# Reading a Two-Helix Binder Against SarZ

The target is the HTH-type transcriptional regulator SarZ from Mammaliicoccus.

Target sequence: MGLPPIDKQLGFLLYVASKELIKKYTPLLKKYKITYTGYIVLVAIDKNEVINIKTLGDRLYLDSGTLTPLLKKLEEKGYINRERAINDERNLRVSLTKEGIEVQEQLTEEVANGLQKLDIDTEVYSHLRDNLDLFINDTLSKDI

Starting design: SRAALRISLYNAQRVLGIWERRHRRAIRAIKADGGDEQDIRSADRWYEKNARPVRQRIAALRRALA

Structure prediction before any mutation:
Amino acid sequence: MGLPPIDKQLGFLLYVASKELIKKYTPLLKKYKITYTGYIVLVAIDKNEVINIKTLGDRLYLDSGTLTPLLKKLEEKGYINRERAINDERNLRVSLTKEGIEVQEQLTEEVANGLQKLDIDTEVYSHLRDNLDLFINDTLSKDI
Amino acid sequence: SRAALRISLYNAQRVLGIWERRHRRAIRAIKADGGDEQDIRSADRWYEKNARPVRQRIAALRRALA
């Protein structure tokens, strides 16, 4: 299969779609002083959960090297606790603070309300979600 | 149409398979790293939370095709 023009290339379409969708989050996240990546980490932790960093990374498709600085920033803001097992990064445990739970709940509601204004057709949304899940987990798992 | 419903069902079944595979992998990793019963319960809850709406969607699609 030959390479289509840039505006039809899947890599470009995904780049633009991701960038433009993430921009919609910026005004919603500003008062909590977190980035989009801080947001996805914060909402990936259940409110009564103590989770190790490797398991959290598996949820988010992120390795520990990417996660560690994000977790440090969230800890500095008072949204999470980090508890270290003796001399083993794999045993670093993460949980939400009381403030972190409140922020997670507020953000979940505000993001849902903000994104609902995009008025995406339910069937279009469901097909896009399923196709992206399949693309990420089946197609992109293969080596080039 | 019925063809569109069949495609949706097939894709939903594949998505469910992804969540089940990720769940099993997560449990194996927790056990290999010396994780405890709380770690396993946490993973079970999270993966079930994500798999449940997919199972519900599969059931709805099967009813529509019946």

Every structure and every binding effect described here was computed by a model, not measured in an experiment.

## Charged side chains along both helices

The first step combined Arg21Gln + Asp33Glu + Lys49Glu, and computed binding went down. The starting design stayed the best design so far. In it, Arg21 and Asp33 on helix 1 formed salt bridges with the target's Asp138 and Lys54, while Lys49 on helix 2 paired with the target's Asp46. The variant could not be placed on the target with confidence, so its own contacts are unknown. A likely reason for the drop is charge: Gln21 is neutral, and Glu49 would repel Asp46.

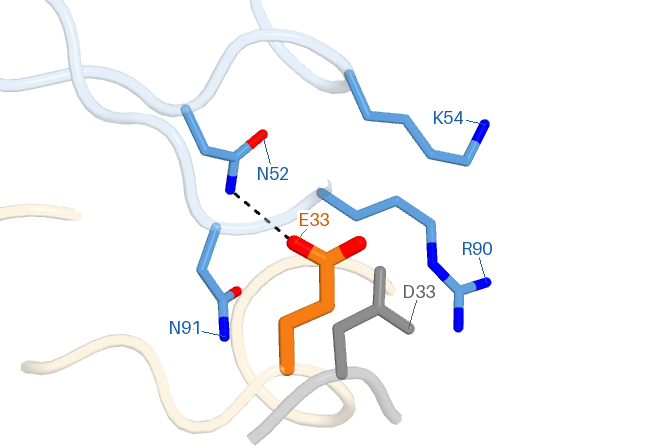
The binder edit Asp33Glu, with the old side chain in gray, the new one in orange, and the target's Asn52, Lys54, Arg90 and Asn91 in blue. Each close-up shows one of several predicted models, with close polar atoms joined by dashes; the discussion ignores those that don't recur across predictions.

## The patch around the target's Leu134

Next came Arg14Tyr + Ile18Tyr + Gln38Val. Predicted affinity fell, and the starting design was kept. Arg14 and Ile18, both on helix 1, had packed against the target's Leu134. Arg14 also formed a salt bridge with Asp138, and Ile18 reached Asn137. Gln38, on helix 2, had only a marginal contact with Val50. The model gave no reliable position for the new side chains, but tyrosine carries no positive charge to offer Asp138, which may have contributed.

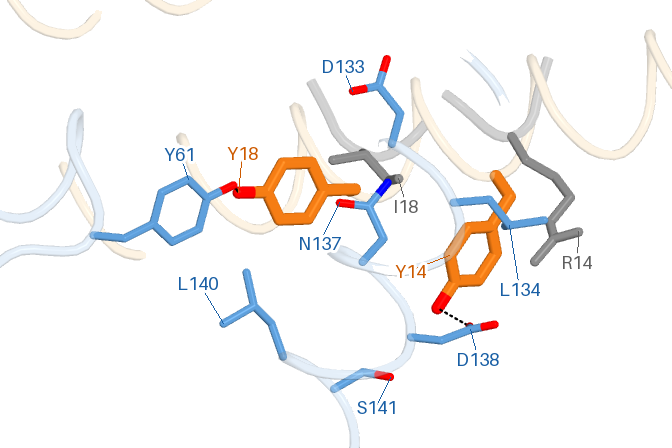
The binder edits Ile18Tyr and Arg14Tyr near the target's Leu134, Asn137 and Asp138.

## Arg22 beside the target's Arg59 and Tyr61

The third step made Arg22Phe + Lys49Gln + Arg57Gln, and computed binding dropped a long way. None of the three was carried forward. Arg22, on helix 1, had used its side chain to hydrogen-bond to the backbone of the target's Asp58 and Arg59, and it also hydrogen-bonded to and packed against Tyr61. On helix 2, Lys49 paired with Asp46, and Arg57 paired with Asp130 while sitting close to the like-charged Arg129. With no trustworthy placement for the variant, the best inference is that phenylalanine, which has no hydrogen-bonding group in its side chain, could not replace Arg22's polar contacts.

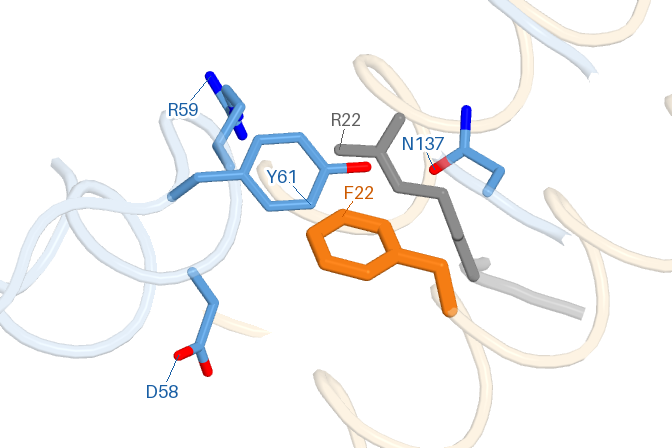
The binder edit Arg22Phe near the target's Asp58, Arg59, Tyr61 and Asn137.

Arg22Asp + Asp39Glu followed, and predicted affinity fell, leaving the starting design in place. Arg22 had the contacts just described, and Asp39 on helix 2 formed a salt bridge with the target's Arg93. Glutamate keeps the negative charge at position 39, whereas aspartate at 22 is shorter than arginine and opposite in charge. That second change is the more obvious suspect, although the two were not separated and the new contacts could not be resolved.

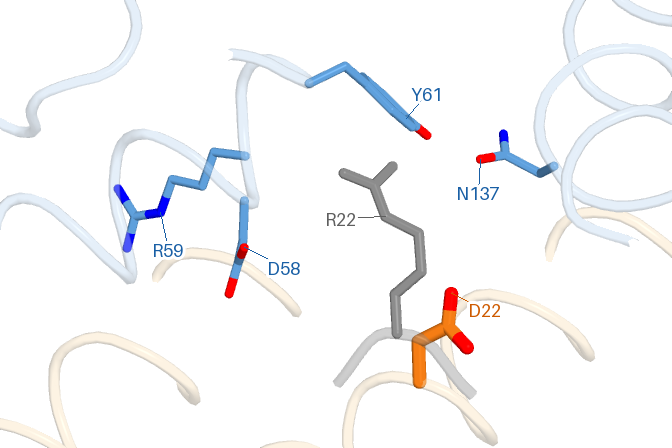
The binder edit Arg22Asp near the target's Asp58, Arg59, Tyr61 and Asn137.

## Helix 1 beside the target's His127 and Leu134

The fifth step was Ser8Asn + Asn11Met + Arg57Leu. Computed binding went down, so the starting design still led. Near the beginning of helix 1, Ser8 had hydrogen-bonded to the target's His127, and Asn11 had packed on Leu134. Arg57, on helix 2, had its salt bridge with Asp130. Uncharged Leu57 cannot form that salt bridge, which may be part of the loss. The model was too unsure of the variant's position to show what Asn8 and Met11 did.

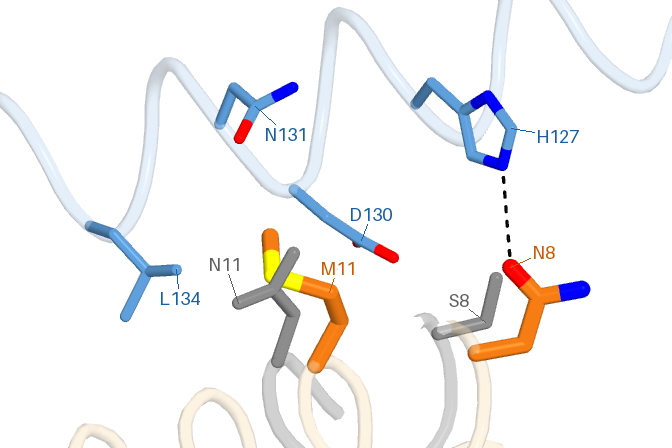
The binder edits Asn11Met and Ser8Asn near the target's His127, Asp130, Asn131 and Leu134.

Ile18Ala + Asp33Lys + Trp46Ile came next, and predicted affinity fell steeply. The starting residues were retained. Ile18 had packed on the target's Leu134 and Asn137, Asp33 had paired with Lys54, and Trp46 on helix 2 had lain against Arg59. No dependable contacts emerged for the replacements. The clearest chemical problem is probably Lys33, which would set a positive charge facing the positive Lys54.

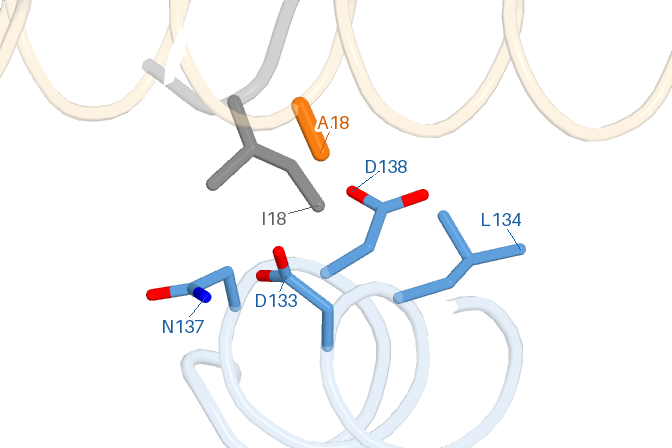
The binder edit Ile18Ala near the target's Asp133, Leu134, Asn137 and Asp138.

## Helix 2 beside the target's Glu49, Arg59 and Arg93

The step after that, Asp39Met + Ser42Asn + Trp46Tyr, fell entirely on helix 2. Computed binding went down, and the edits were dropped. Asp39 had its salt bridge with the target's Arg93, Ser42 hydrogen-bonded to and packed on Glu49, and Trp46 packed on Arg59. The variant's placement was uncertain. Methionine is uncharged, so losing the pairing with Arg93 is a reasonable explanation, though not an isolated one.

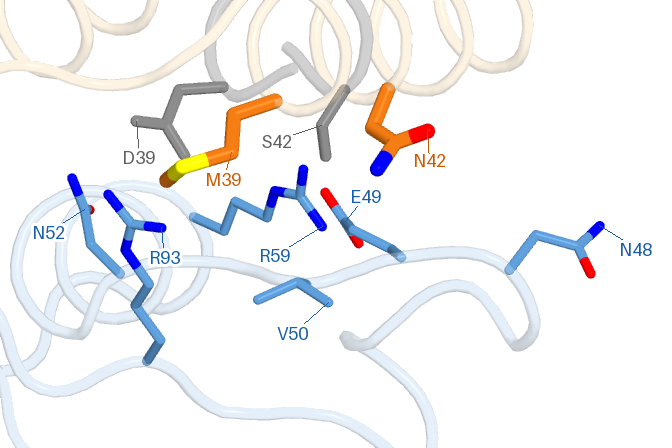
The binder edits Ser42Asn and Asp39Met near the target's Glu49, Asn52, Arg59 and Arg93.

With Asn11Pro + Ala29Arg + Lys49Asp, predicted affinity fell as well, and the starting design remained ahead. Asn11 packed on the target's Leu134, Ala29 on helix 1 had no lasting contact with the target, and Lys49 paired with Asp46. The new contacts could not be read. Proline fits poorly inside a helix, so Pro11 may have disturbed helix 1 itself; Asp49 would also face a like charge.

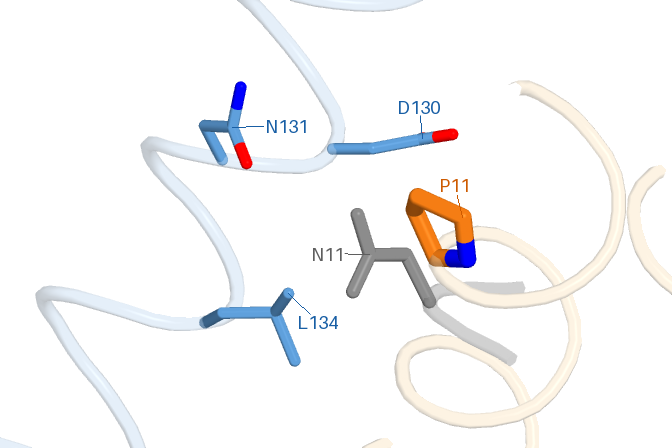
The binder edit Asn11Pro near the target's Asp130, Asn131 and Leu134.

The ninth step tried Gln38Leu + Ser42Asp + Arg57Glu, all on helix 2. Computed binding went down sharply, and nothing changed in the best design so far. Gln38 had only grazed the target's Val50, Ser42 had hydrogen-bonded to Glu49, and Arg57 had paired with Asp130 while crowding Arg129. No firm placement was obtained. Asp42 would bring a negative charge to the negative Glu49, a plausible source of trouble, but the step does not show how much each edit contributed.

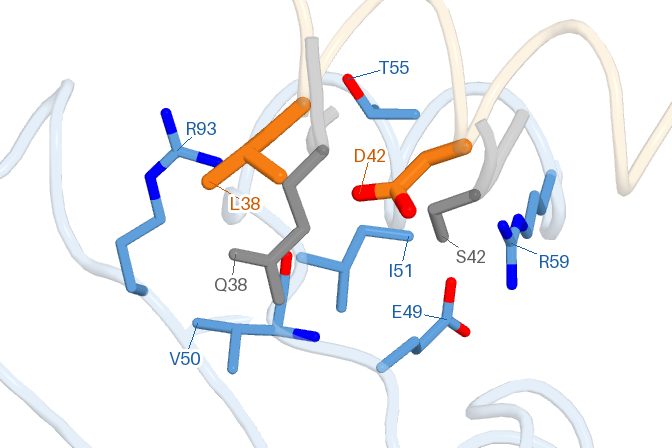
The binder edits Ser42Asp and Gln38Leu near the target's Glu49, Val50, Arg59 and Arg93.

Arg14Tyr + Arg21Phe + Trp46Phe spanned both helices. Predicted affinity fell by a wide margin, and the starting design was kept. Arg14 and Arg21 had both formed salt bridges with the target's Asp138, and Trp46 had packed on Arg59. Although the variant's contacts remain unknown, the two helix 1 edits together removed both positive partners of Asp138, which probably mattered.

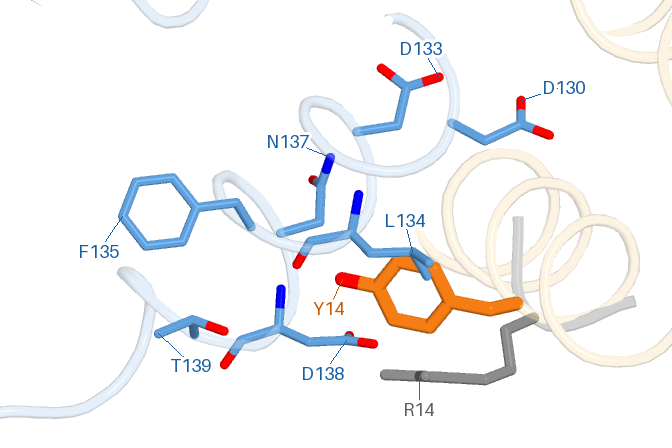
The binder edit Arg14Tyr, with the variant laid onto the earlier design's pose, near the target's Leu134, Asn137 and Asp138.

## The first turns of helix 1

The next step was Ala4Gly + Ile7Thr + Asn11Leu, and computed binding went up. All three edits were carried forward. Ala4 and Ile7 had made no steady contact with the target; Gly4 now came marginally near Glu123 and His127, and Thr7 packed on His127. Residue 11 moved from Leu134 to a broader set of neighbors: His127, Asp130 and Asn131. Val15 lost its packing on Leu134 in exchange. Leucine's larger nonpolar side chain may have helped, but Met11 had not come out ahead in its own combination, so greasiness alone is not a safe rule.

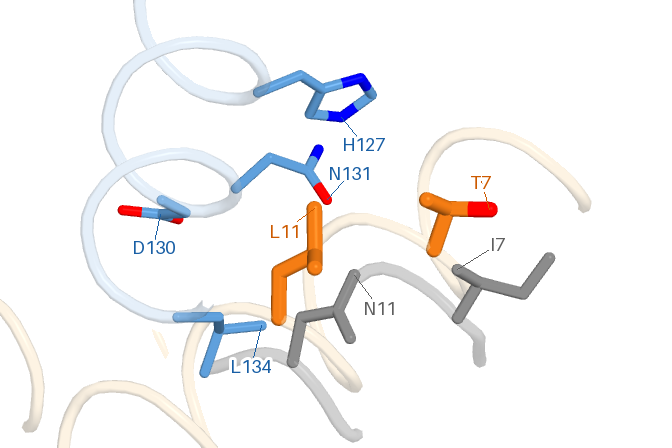
The binder edits Asn11Leu and Ile7Thr near the target's His127, Asp130, Asn131 and Leu134.

On this new background, Val15Lys + Ile18Tyr + Arg21Gln was tried, all on helix 1. Predicted affinity fell heavily, and the edits were discarded. Val15 had packed on the target's Asp130, Ile18 on Asp133, Leu134 and Asn137, and Arg21 had kept its salt bridge with Asp138. The model could not settle the variant on the target. Neutral Gln21 gives up the charge pairing, a likely but partial explanation.

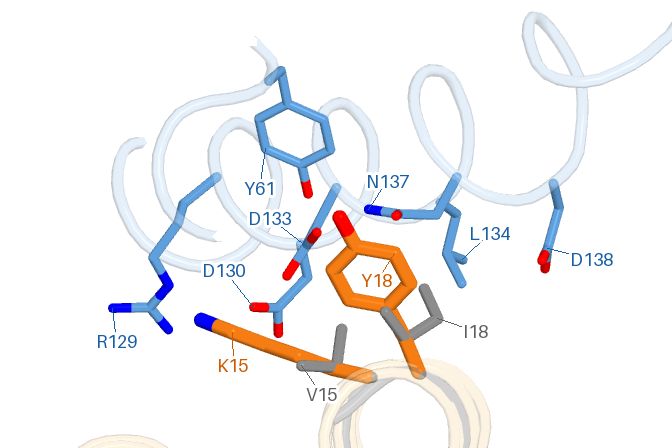
The binder edits Ile18Tyr and Val15Lys, with the variant laid onto the earlier design's pose, near the target's Arg129, Asp130, Leu134 and Asn137.

Leu11Arg + Arg14Val + Ile18Val then altered the same face of helix 1. Computed binding went far down, so Leu11, Arg14 and Ile18 stayed. Leu11 had touched the target's His127, Asp130 and Asn131; Arg14 had packed on Leu134 and paired with Asp138; Ile18 had packed on Asp133, Leu134 and Asn137. The replacements' contacts are not known with any confidence. Val14 has no charge for Asp138, which may account for some of the loss.

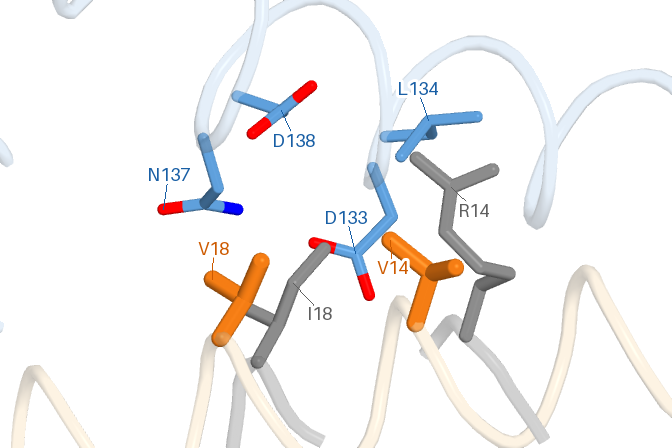
The binder edits Ile18Val and Arg14Val near the target's Asp133, Leu134, Asn137 and Asp138.

## Helix 2 over the target's Asp46 and Arg59

Gln38Arg + Arg45Trp came next, both on helix 2, and predicted affinity rose. Both were carried forward. Neither old side chain had held a steady contact. Trp45 now packed on the target's Asp46 and Arg59, while Arg38 packed on Arg93 despite their like charges. Two older contacts disappeared: Arg22's hydrogen bond to the backbone of Arg59, and Lys49's salt bridge with Asp46. Tryptophan's large aromatic surface probably helped offset them.

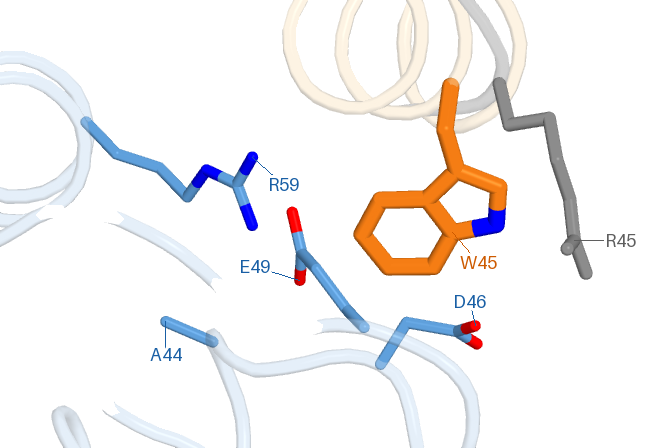
The binder edit Arg45Trp near the target's Ala44, Asp46, Glu49 and Arg59.

In the following step, Thr7Arg + Leu11Asn + Trp45Arg, computed binding went down, and the previous residues were kept. Here the new contacts could be read. Arg7 and Arg45 held no steady contact with the target, whereas Thr7 had packed on His127 and Trp45 on Asp46 and Arg59. Asn11 returned to Leu134, leaving His127, Asp130 and Asn131. Lys49 regained its salt bridge with Asp46, but that evidently did not make up for the packing lost, which is the likely reason for the decline.

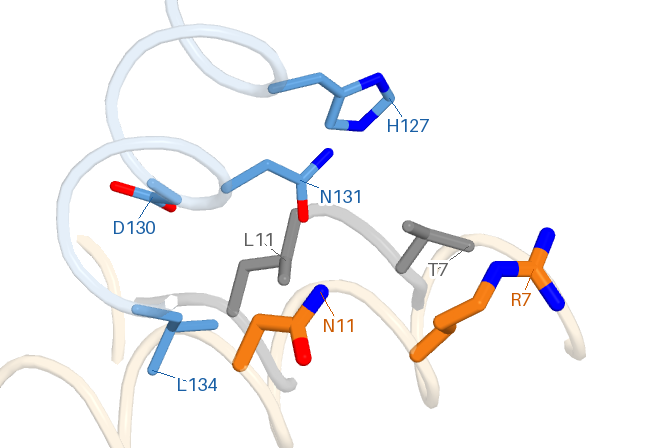
The binder edits Leu11Asn and Thr7Arg near the target's His127, Asp130, Asn131 and Leu134.

Arg22Gln + Asp39Glu + Trp46Gln was tried next. Predicted affinity fell very far, and none of it was retained. Arg22 had hydrogen-bonded to and packed on the target's Tyr61; Asp39 had held Arg93 by a salt bridge and Asn52 by a hydrogen bond; Trp46 had packed on Ala44 and Arg59. The variant's contacts could not be determined. Glutamine is much smaller than tryptophan and not aromatic, so reduced packing at position 46 is a fair suspicion.

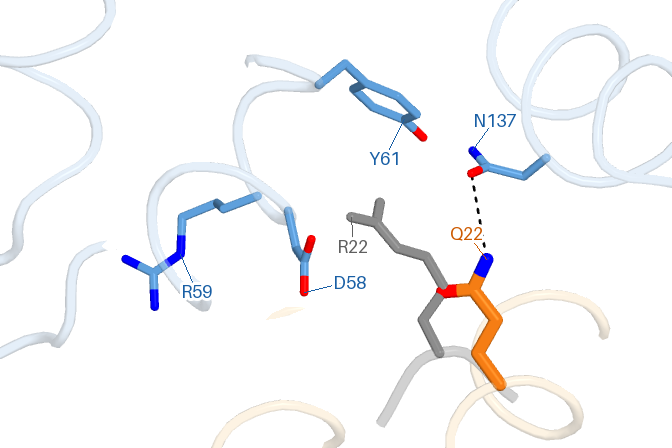
The binder edit Arg22Gln near the target's Asp58, Arg59, Tyr61 and Asn137.

## From the target's Asn137 to its Arg129

Ile18Ser + Arg57Glu + Leu61Tyr changed one residue on helix 1 and two on helix 2. Computed binding went up, and all three edits were carried forward. Ser18 made only faint contact with the target's Leu134, Asn137 and Asp138, less than Ile18 had. Glu57 reversed the local charges, pairing with Arg129 but now lying near the like-charged Asp130. Tyr61, where leucine had no steady contact, just reached Ser126. Meanwhile Arg22 gained a salt bridge with Asp133 and both a hydrogen bond to and packing on Asn137. That added charge pairing may have outweighed the packing lost at 18, though the edits were not tested apart.

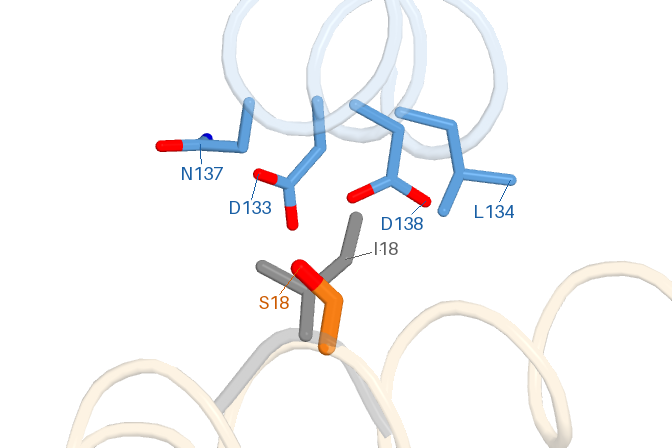
The binder edit Ile18Ser near the target's Asp133, Leu134, Asn137 and Asp138.

## The complete interface

The design carrying these last three edits was the overall best, with computed binding far above that of the starting design.

Final design: SRAGLRTSLYLAQRVLGSWERRHRRAIRAIKADGGDERDIRSADWWYEKNARPVRQEIAAYRRALA

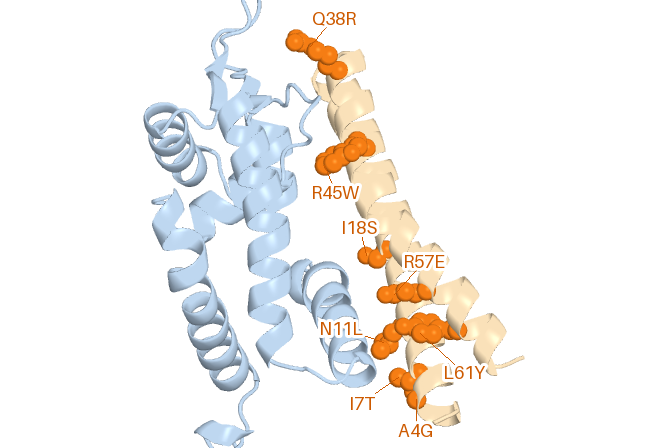
The whole final complex, with the target in pale blue, the binder in pale orange, and the side chains that differ from the start shown as orange spheres.

## What this target wants from a binder

The predictions favor a helix 1 that meets the target's stretch from His127 to Asp138 with a mix of packing and positive charge. Leucine at 11 and threonine at 7 suit the His127 end; Met, Pro, Arg and Asn at 11 all appeared in steps that lost ground. Arginine is favored at 14, 21 and 22, since every replacement tried there came with a loss. Position 18 is less settled: Tyr, Ala and Val accompanied losses and Ser a gain, so its size alone explains little.

Helix 2 is favored with aspartate at 39 for the target's Arg93, serine at 42 beside Glu49, and tryptophan at both 45 and 46 against Arg59. At 46, even the aromatic Tyr and Phe came with losses. At 38, arginine accompanied a gain, and Val and Leu losses. Glutamate at 57 appeared once in a loss and once in a gain, so its value seems to depend on its companions. Lys49's pairing with Asp46 looks dispensable, because a gain occurred without it.

What to avoid, on these predictions, is neutral or negative side chains where arginine faces Asp133 or Asp138, added negative charge beside Glu49, and small side chains in place of the tryptophans. Every step combined edits, so each of these preferences is a hypothesis to test one residue at a time.